The binder covered a largely helical surface of an RNA polymerase sigma-70 region 2 domain-containing protein from Chloroflexota. Much of this surface was hydrophobic, formed by aromatic, methionine, leucine and proline side chains, with small polar and positively charged residues among them.

Target sequence: MVDYESLDDHQIMERVSQADKDALEALYNGYRTPVYSLAMFMLKQPPLAEEATQDIFLNVWLKASSFNADRGQPRAWIMSAATTR

Starting minibinder, 93 residues: MEEVRREALAYLRILAENLYPPEDAEGIYRGLARVVDEVVVLKMRHPHLPEEEVRRIARARVRKHLRPFRDVVEPEMVEVFTTVGVTAYLRMQ

Binder helix 1 lay along the target stretch from Tyr31 to Phe41. Helix 4 ran from target Ala76 and Met79 to target Phe41 and Met42, while binder Glu74, in a loop, formed a salt bridge with target Arg75. All structures and effects on binding were computed, not measured, and reflect a prediction model's assessment of the interface.

Each mutant carried one swap in the incumbent, the best binder up to that point.

## Mutant 1: Glu76Ala

Glu76Ala, in helix 4, was predicted to be helpful and was carried forward. The glutamate had rested against target Ala76, whereas alanine only grazed target Ala76 and Ser80. Binder Met77 now reached target Arg75, and binder Val80 reached target Ser80, suggesting that the helix settled more closely without the long, charged side chain.

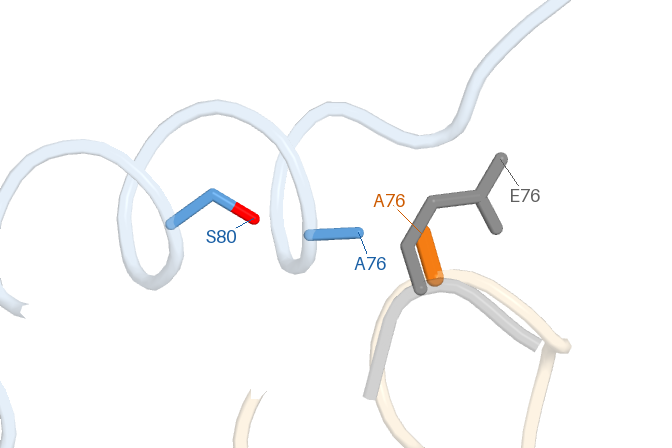
Glu76Ala beside target Ala76 and Ser80, with the old side chain in gray, the new one in orange and target residues in blue. Each close-up shows one of several predicted models, with close polar atoms joined by dashes; only those that persist from model to model count as bonds in the text.

## Mutant 2: Asp37Glu

Asp37Glu ranked about level with the incumbent and was not kept. Neither acid made a steady contact with the target from this helix 2 position, so an extra methylene with the same charge presumably had little to act on.

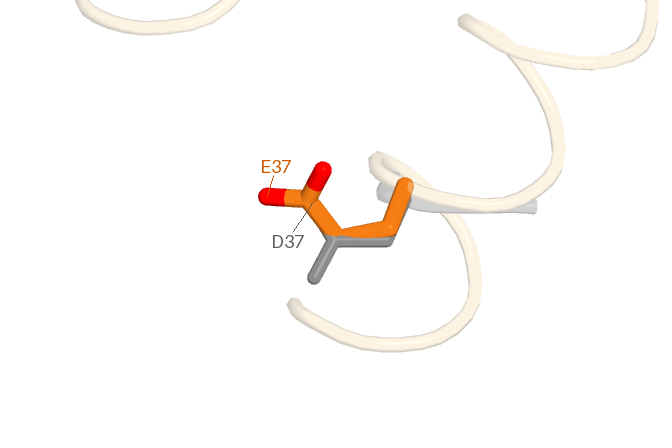
Asp37Glu, with no target residue near enough to be drawn.

## Mutant 3: Thr83Gln

The helix 4 swap Thr83Gln was predicted to be harmless but no improvement, and threonine stayed. Both side chains lay against target Met42 and target Thr83. The site apparently had room for a longer polar residue without rewarding it.

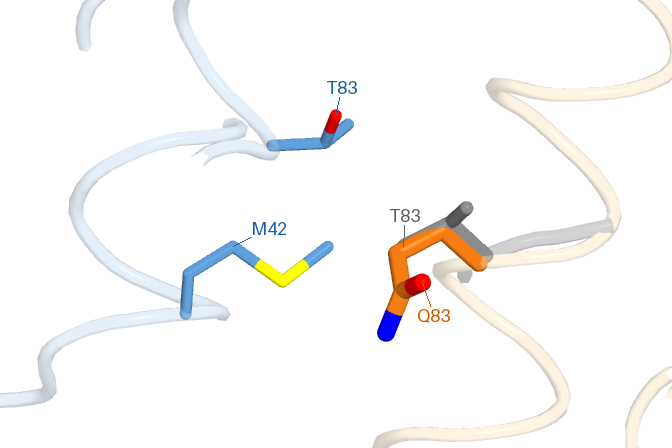
Binder Thr83Gln beside target Met42 and Thr83.

## Mutant 4: Ala76Tyr

Ala76Tyr made the design far less likely to bind, by the model, and was discarded. Where alanine had hardly touched the target, the ring met target Arg71, Gly72, Ala76, Trp77 and Ser80. However, binder Leu15 and Leu19 both lost target Pro34, and binder Met77 lost target Arg75. The bulky ring may have gained its contacts by shifting the binder out of its seat.

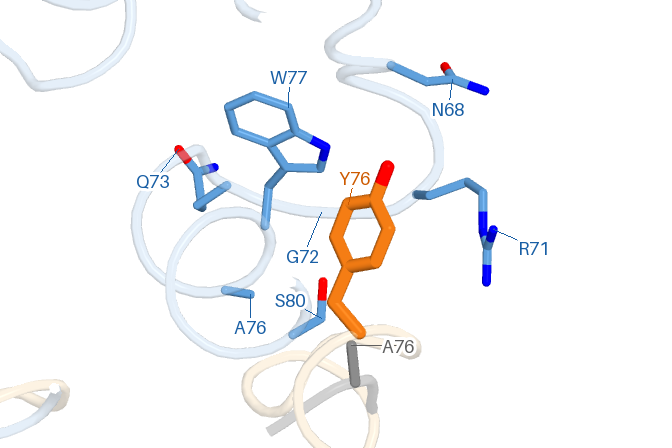
Binder Ala76Tyr among target residues including Arg71, Gly72, Ala76, Trp77 and Ser80.

## Mutant 5: Val84Tyr

Val84Tyr ranked far better and gave the new incumbent. From helix 4, valine had reached only target Phe41, but tyrosine spanned target Leu38, Phe41 and Met42, probably covering this hydrophobic patch more fully. Binder Leu15 gained target Leu38, binder Ala88 gained target Phe41, and binder Val72 formed a backbone hydrogen bond to target Arg75. Binder Ile14 and Thr83 gave up target Ser37 and Met42, respectively.

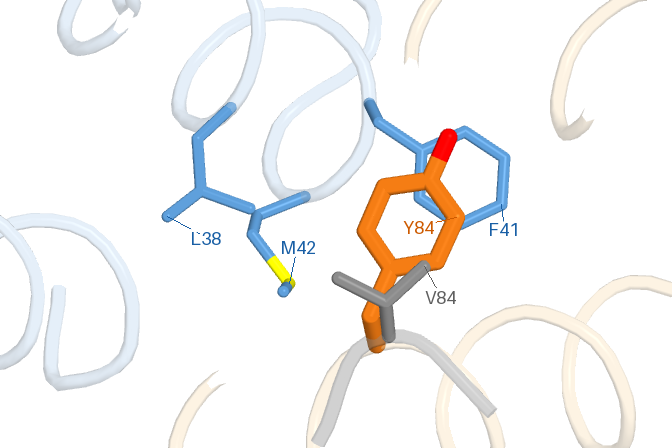
Val84Tyr with target Leu38, Phe41 and Met42.

## Mutant 6: Asn18Thr

In helix 1, Asn18Thr was predicted to be very harmful and was dropped. Asparagine had touched target Thr33 and Pro34, and threonine kept only the proline. Binder Leu15 also lost target Leu38, and binder Val72 lost its hydrogen bond to target Arg75. A shorter side chain that branches next to the backbone may have altered how the helix sat.

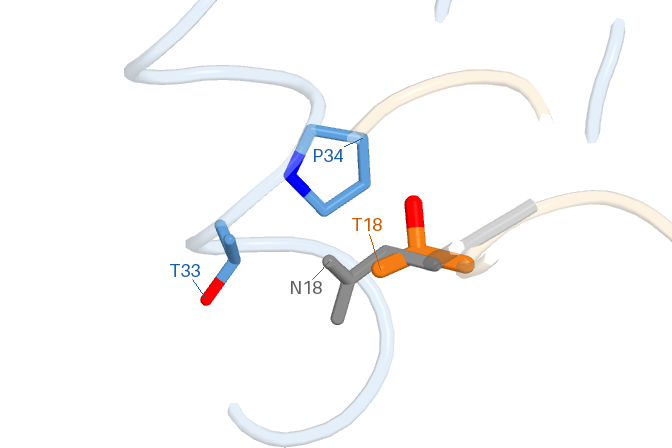
Asn18Thr next to target Thr33 and Pro34.

## Mutant 7: Tyr84Ile

The Tyr84Ile mutant ranked far worse, so tyrosine remained. Isoleucine held target Leu38 and Phe41 but fell short of target Met42. Binder Ala88 and Arg91 no longer leaned on target Phe41, and binder Leu15 left target Leu38, although binder Ile14 regained target Ser37. In this incumbent, the ring seemed to support the packing around it.

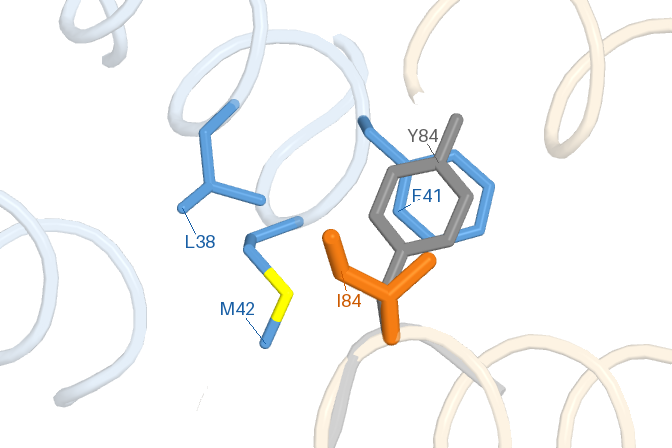
Tyr84Ile facing target Leu38, Phe41 and Met42.

## Mutant 8: Met77Asp

With Met77Asp, in helix 4, the design was much less likely to bind, by the model, and the incumbent stood. Methionine had lain across target Arg75, Ala76 and Met79, while aspartate made only a salt bridge to the arginine. Binder Leu19, Tyr20 and Glu74 lost target Tyr31, Arg75 and Ala76, respectively. A charge pair was apparently a poor substitute for nonpolar packing.

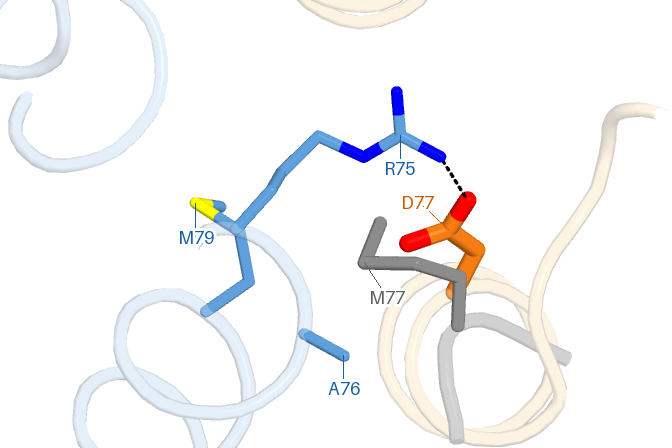
Met77Asp with target Arg75, Ala76 and Met79.

## Mutant 9: Met77Tyr

Met77Tyr ranked far worse and was set aside. The model could not place this mutant on the target with confidence, so its contacts could not be compared with those of methionine. A rigid ring may have fitted poorly where a flexible chain had been.

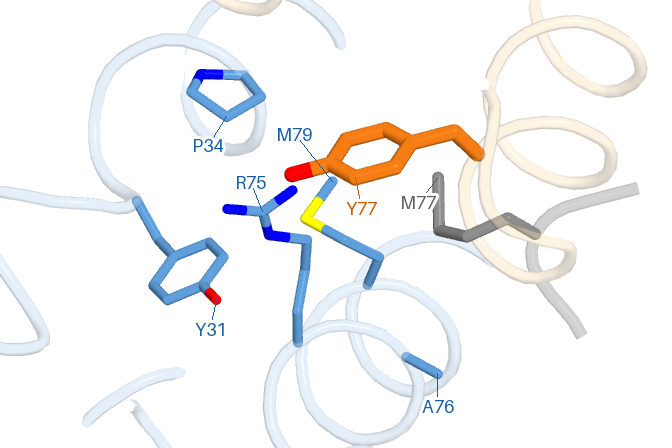
Met77Tyr with target Tyr31, Pro34, Arg75, Ala76 and Met79.

## Mutant 10: Tyr11Val

Tyr11Val, in helix 1, made the design more likely to bind, by the model, and joined Glu76Ala and Val84Tyr in the incumbent. Valine kept the contacts with target Ser37 and Phe41 and gave up target Met40. Binder Ile14 recovered target Ser37, while binder Asn18 and Val80 lost target Thr33 and Thr83, respectively. The compact side chain may have let helix 1 fit better despite these losses.

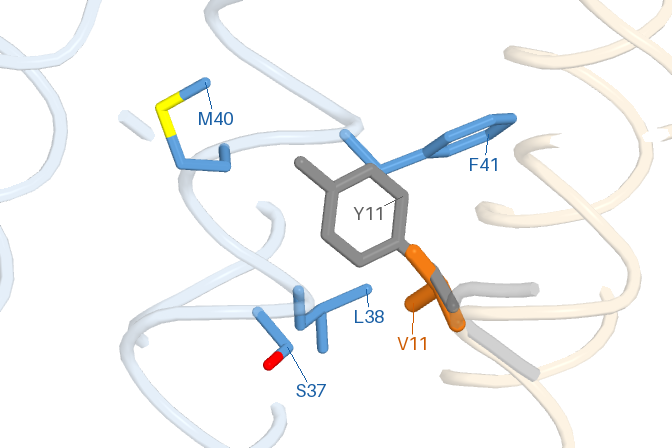
Tyr11Val beside target Ser37, Leu38, Met40 and Phe41.

## Mutant 11: Leu19Lys

Leu19Lys was predicted to be very harmful and was rejected. At the end of helix 1, leucine had nestled among target Tyr31, Pro34, Arg75 and Met79, with a backbone hydrogen bond to the arginine. No reliable binding arrangement emerged for the mutant. Placing a positive charge in a largely nonpolar pocket, beside another positive charge, was a plausible cause.

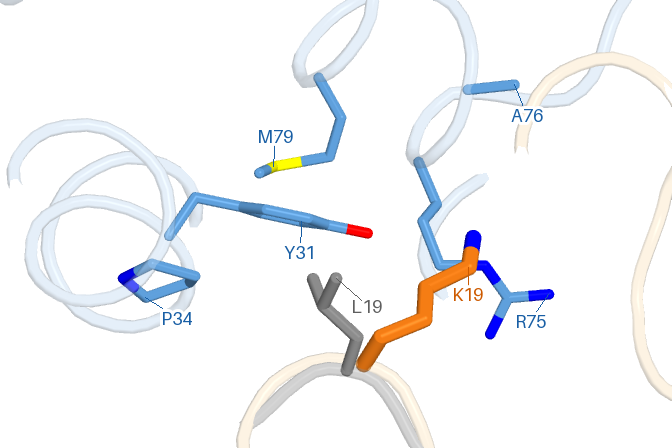
Leu19Lys laid onto the earlier design's pose, with target Tyr31, Pro34, Arg75, Ala76 and Met79.

## Mutant 12: Tyr84Ile

Tyr84Ile, now made alongside binder Val11, ranked about the same as the incumbent and was not adopted. Tyrosine here no longer reached target Met42, and both side chains met target Leu38 and Phe41. Binder Leu15 and Ala88 again lost target Leu38 and Phe41, but binder Val11, Ile14 and Leu15 gained target Leu38, Thr33 and Met79, respectively. With less to lose and helix 1 apparently freer to compensate, the ring seemed to matter less than in mutant 7.

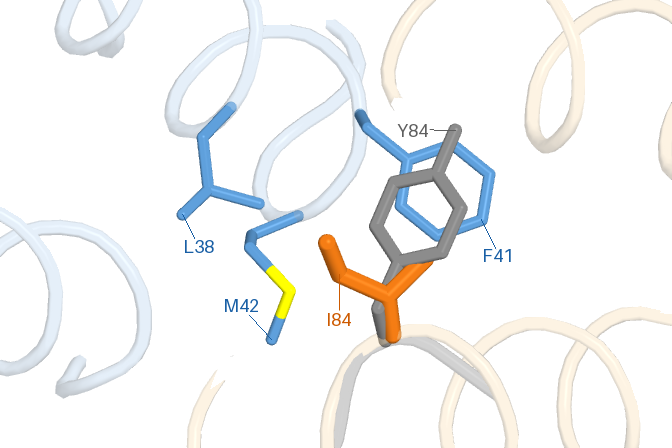
Tyr84Ile with target Leu38, Phe41 and Met42.

## Mutant 13: Val11Leu

Val11Leu ranked worse, and valine was retained. Leucine touched the same target residues, Ser37 and Phe41, but binder Ile14 lost target Ser37. That contact had also been missing just before Tyr11Val, suggesting that larger side chains held this part of the helix away.

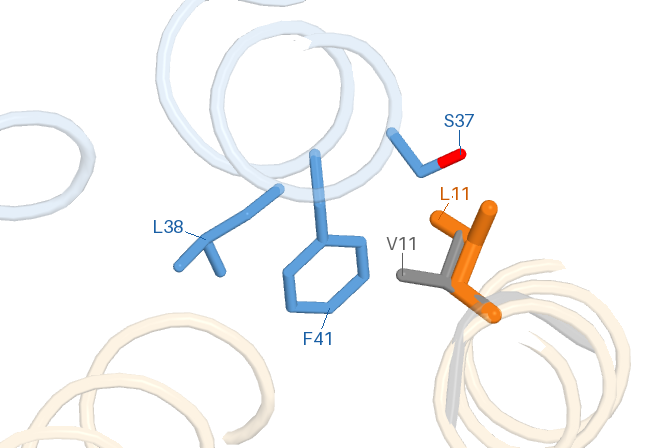
Val11Leu near target Ser37, Leu38 and Phe41.

## Mutant 14: Val80Asn

The helix 4 swap Val80Asn was predicted to be strongly harmful and was not kept. Valine had sat against target Met79 and Ser80. Asparagine kept the serine and hydrogen-bonded to the backbone of target Ala76, but lost the methionine. Among other shifts, binder Tyr84 and Leu15 left target Phe41 and Leu38, and binder Arg91 came near the like charge of target Lys44. The hydrogen bond probably could not repay the lost hydrophobic packing.

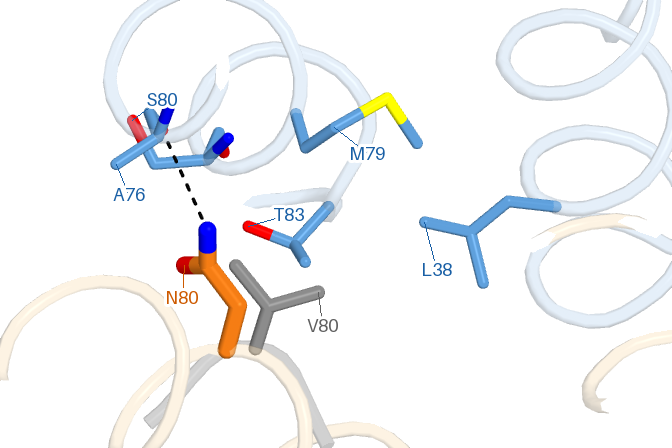
Val80Asn with target Leu38, Ala76, Met79, Ser80 and Thr83.

## Mutant 15: Met77Tyr

Met77Tyr, repeated in the incumbent carrying Val11, again ranked far worse and was discarded. This time tyrosine was placed against target Arg75, Ala76 and Met79, like methionine, and added a hydrogen bond to the arginine's backbone. Binder Leu19 and Tyr20, however, lost their packing against that arginine, and binder Ile14 left target Ser37. The ring appeared to crowd out its neighbours.

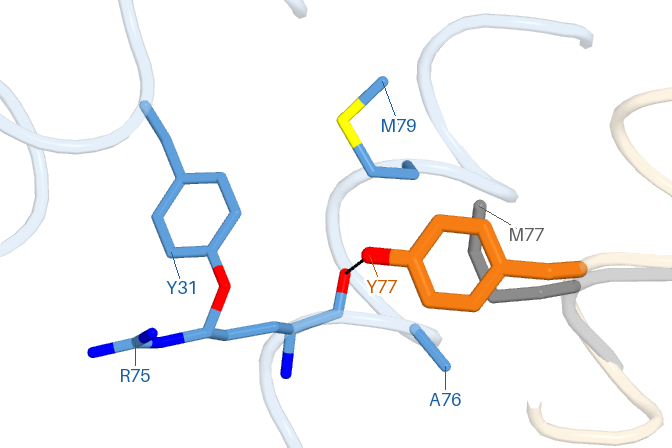
Met77Tyr beside target Tyr31, Arg75, Ala76 and Met79.

## Mutant 16: Val11Ala

By the model, the Val11Ala mutant was far less likely to bind, and valine stayed. Alanine only brushed target Ser37 and no longer reached target Phe41. Binder Leu15 lost target Leu38, and binder Arg91 approached target Lys44. Taken with tyrosine and leucine, this pointed to a preferred size, with alanine too small to fill the space.

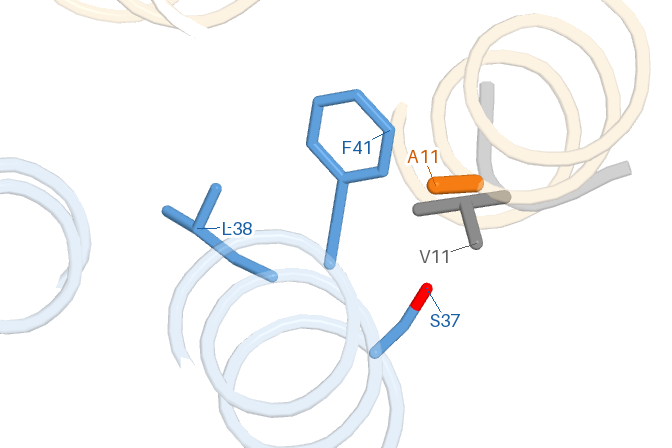
Val11Ala with target Ser37, Leu38 and Phe41.

## Mutant 17: Leu15Phe

Leu15Phe, in helix 1, was predicted to be harmful and was dropped. Phenylalanine kept leucine's contacts with target Pro34 and Leu38 and added target Met79, while binder Ile14 gained target Thr33 and Pro34. Since none was lost, the contacts did not explain the result.

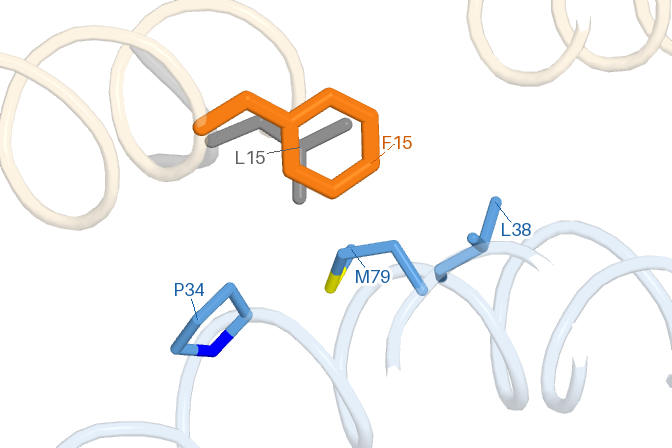
Leu15Phe facing target Pro34, Leu38 and Met79.

## Mutant 18: Ala88Leu

Ala88Leu left the ranking essentially unchanged, and the incumbent stood. From this helix 4 position both side chains touched only target Phe41, so the added hydrophobic bulk found no new partner.

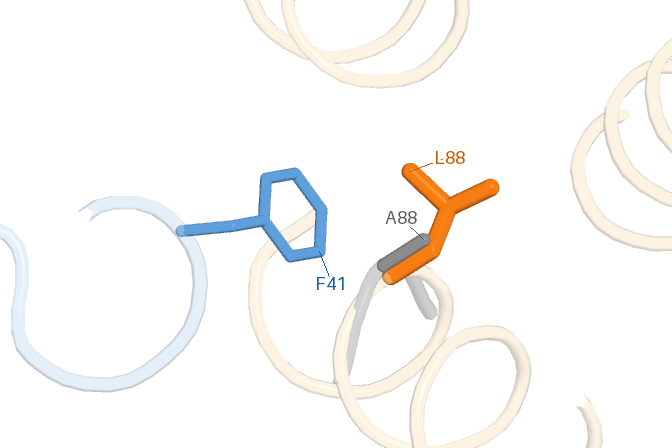
Ala88Leu next to target Phe41.

## Mutant 19: Ala76Gln

Ala76Gln was predicted to be harmless, with no gain, and was not carried forward. Glutamine rested on target Ala76, which alanine had only skimmed, and binder Val80 picked up target Thr83. Because glutamine is about the size of glutamate, the original residue's drawback may have been its charge more than its length, although the two were tested in different incumbents.

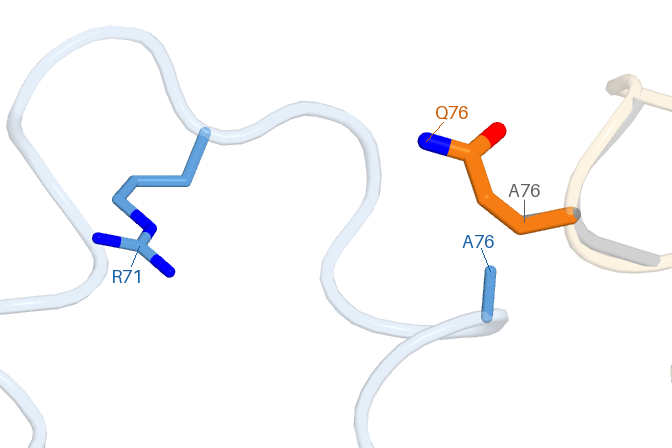
Binder Ala76Gln beside target Arg71 and Ala76.

## The final design and the target's preferences

The best design was mutant 10, which combined Glu76Ala, Val84Tyr and Tyr11Val. It ranked far better than the starting design, and its interface was predicted with confidence.

Final sequence: MEEVRREALAVLRILAENLYPPEDAEGIYRGLARVVDEVVVLKMRHPHLPEEEVRRIARARVRKHLRPFRDVVEPAMVEVFTTYGVTAYLRMQ

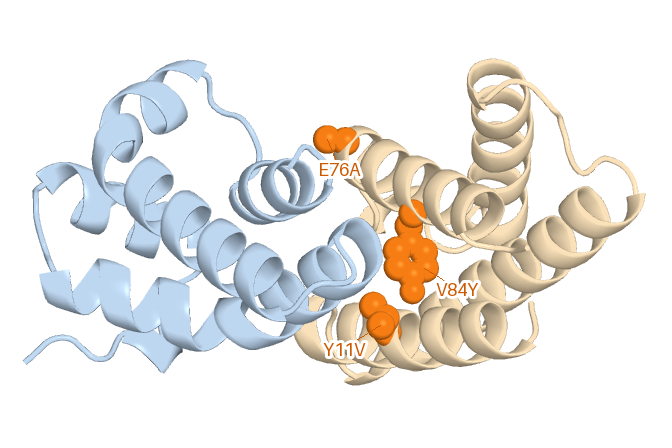
The whole final complex, with the target in pale blue, the binder in pale orange and the side chains that differ from the start as orange spheres.

The predictions favored closely fitted nonpolar side chains over two adjoining target patches. Around target Tyr31, Pro34, Arg75 and Met79, they favored binder Leu19, the flexible Met77 and the compact Val80. Charged or polar replacements at these positions, including tyrosine at 77, ranked far worse even when they made a salt bridge or hydrogen bond. Nearby on the binder, Leu15 was preferred to phenylalanine and Asn18 to threonine.

Around target Ser37, Leu38 and Phe41, the predictions favored valine at binder position 11 over both larger and smaller residues. At binder position 84 they favored tyrosine, which isoleucine matched only once Val11 was present. Binder Glu7, Ala8, Thr87 and Arg91 also surrounded target Phe41, and binder Tyr20 and Glu74 engaged target Arg75, but none of these was varied.

Binder position 76 suited alanine or glutamine better than an acid or a large ring, while positions 37, 83 and 88 were indifferent to the swaps tried. Overall, the predictions favored preserving the joint fit of helices 1 and 4, and avoiding buried charge or added bulk that gained contacts at a neighbour's expense.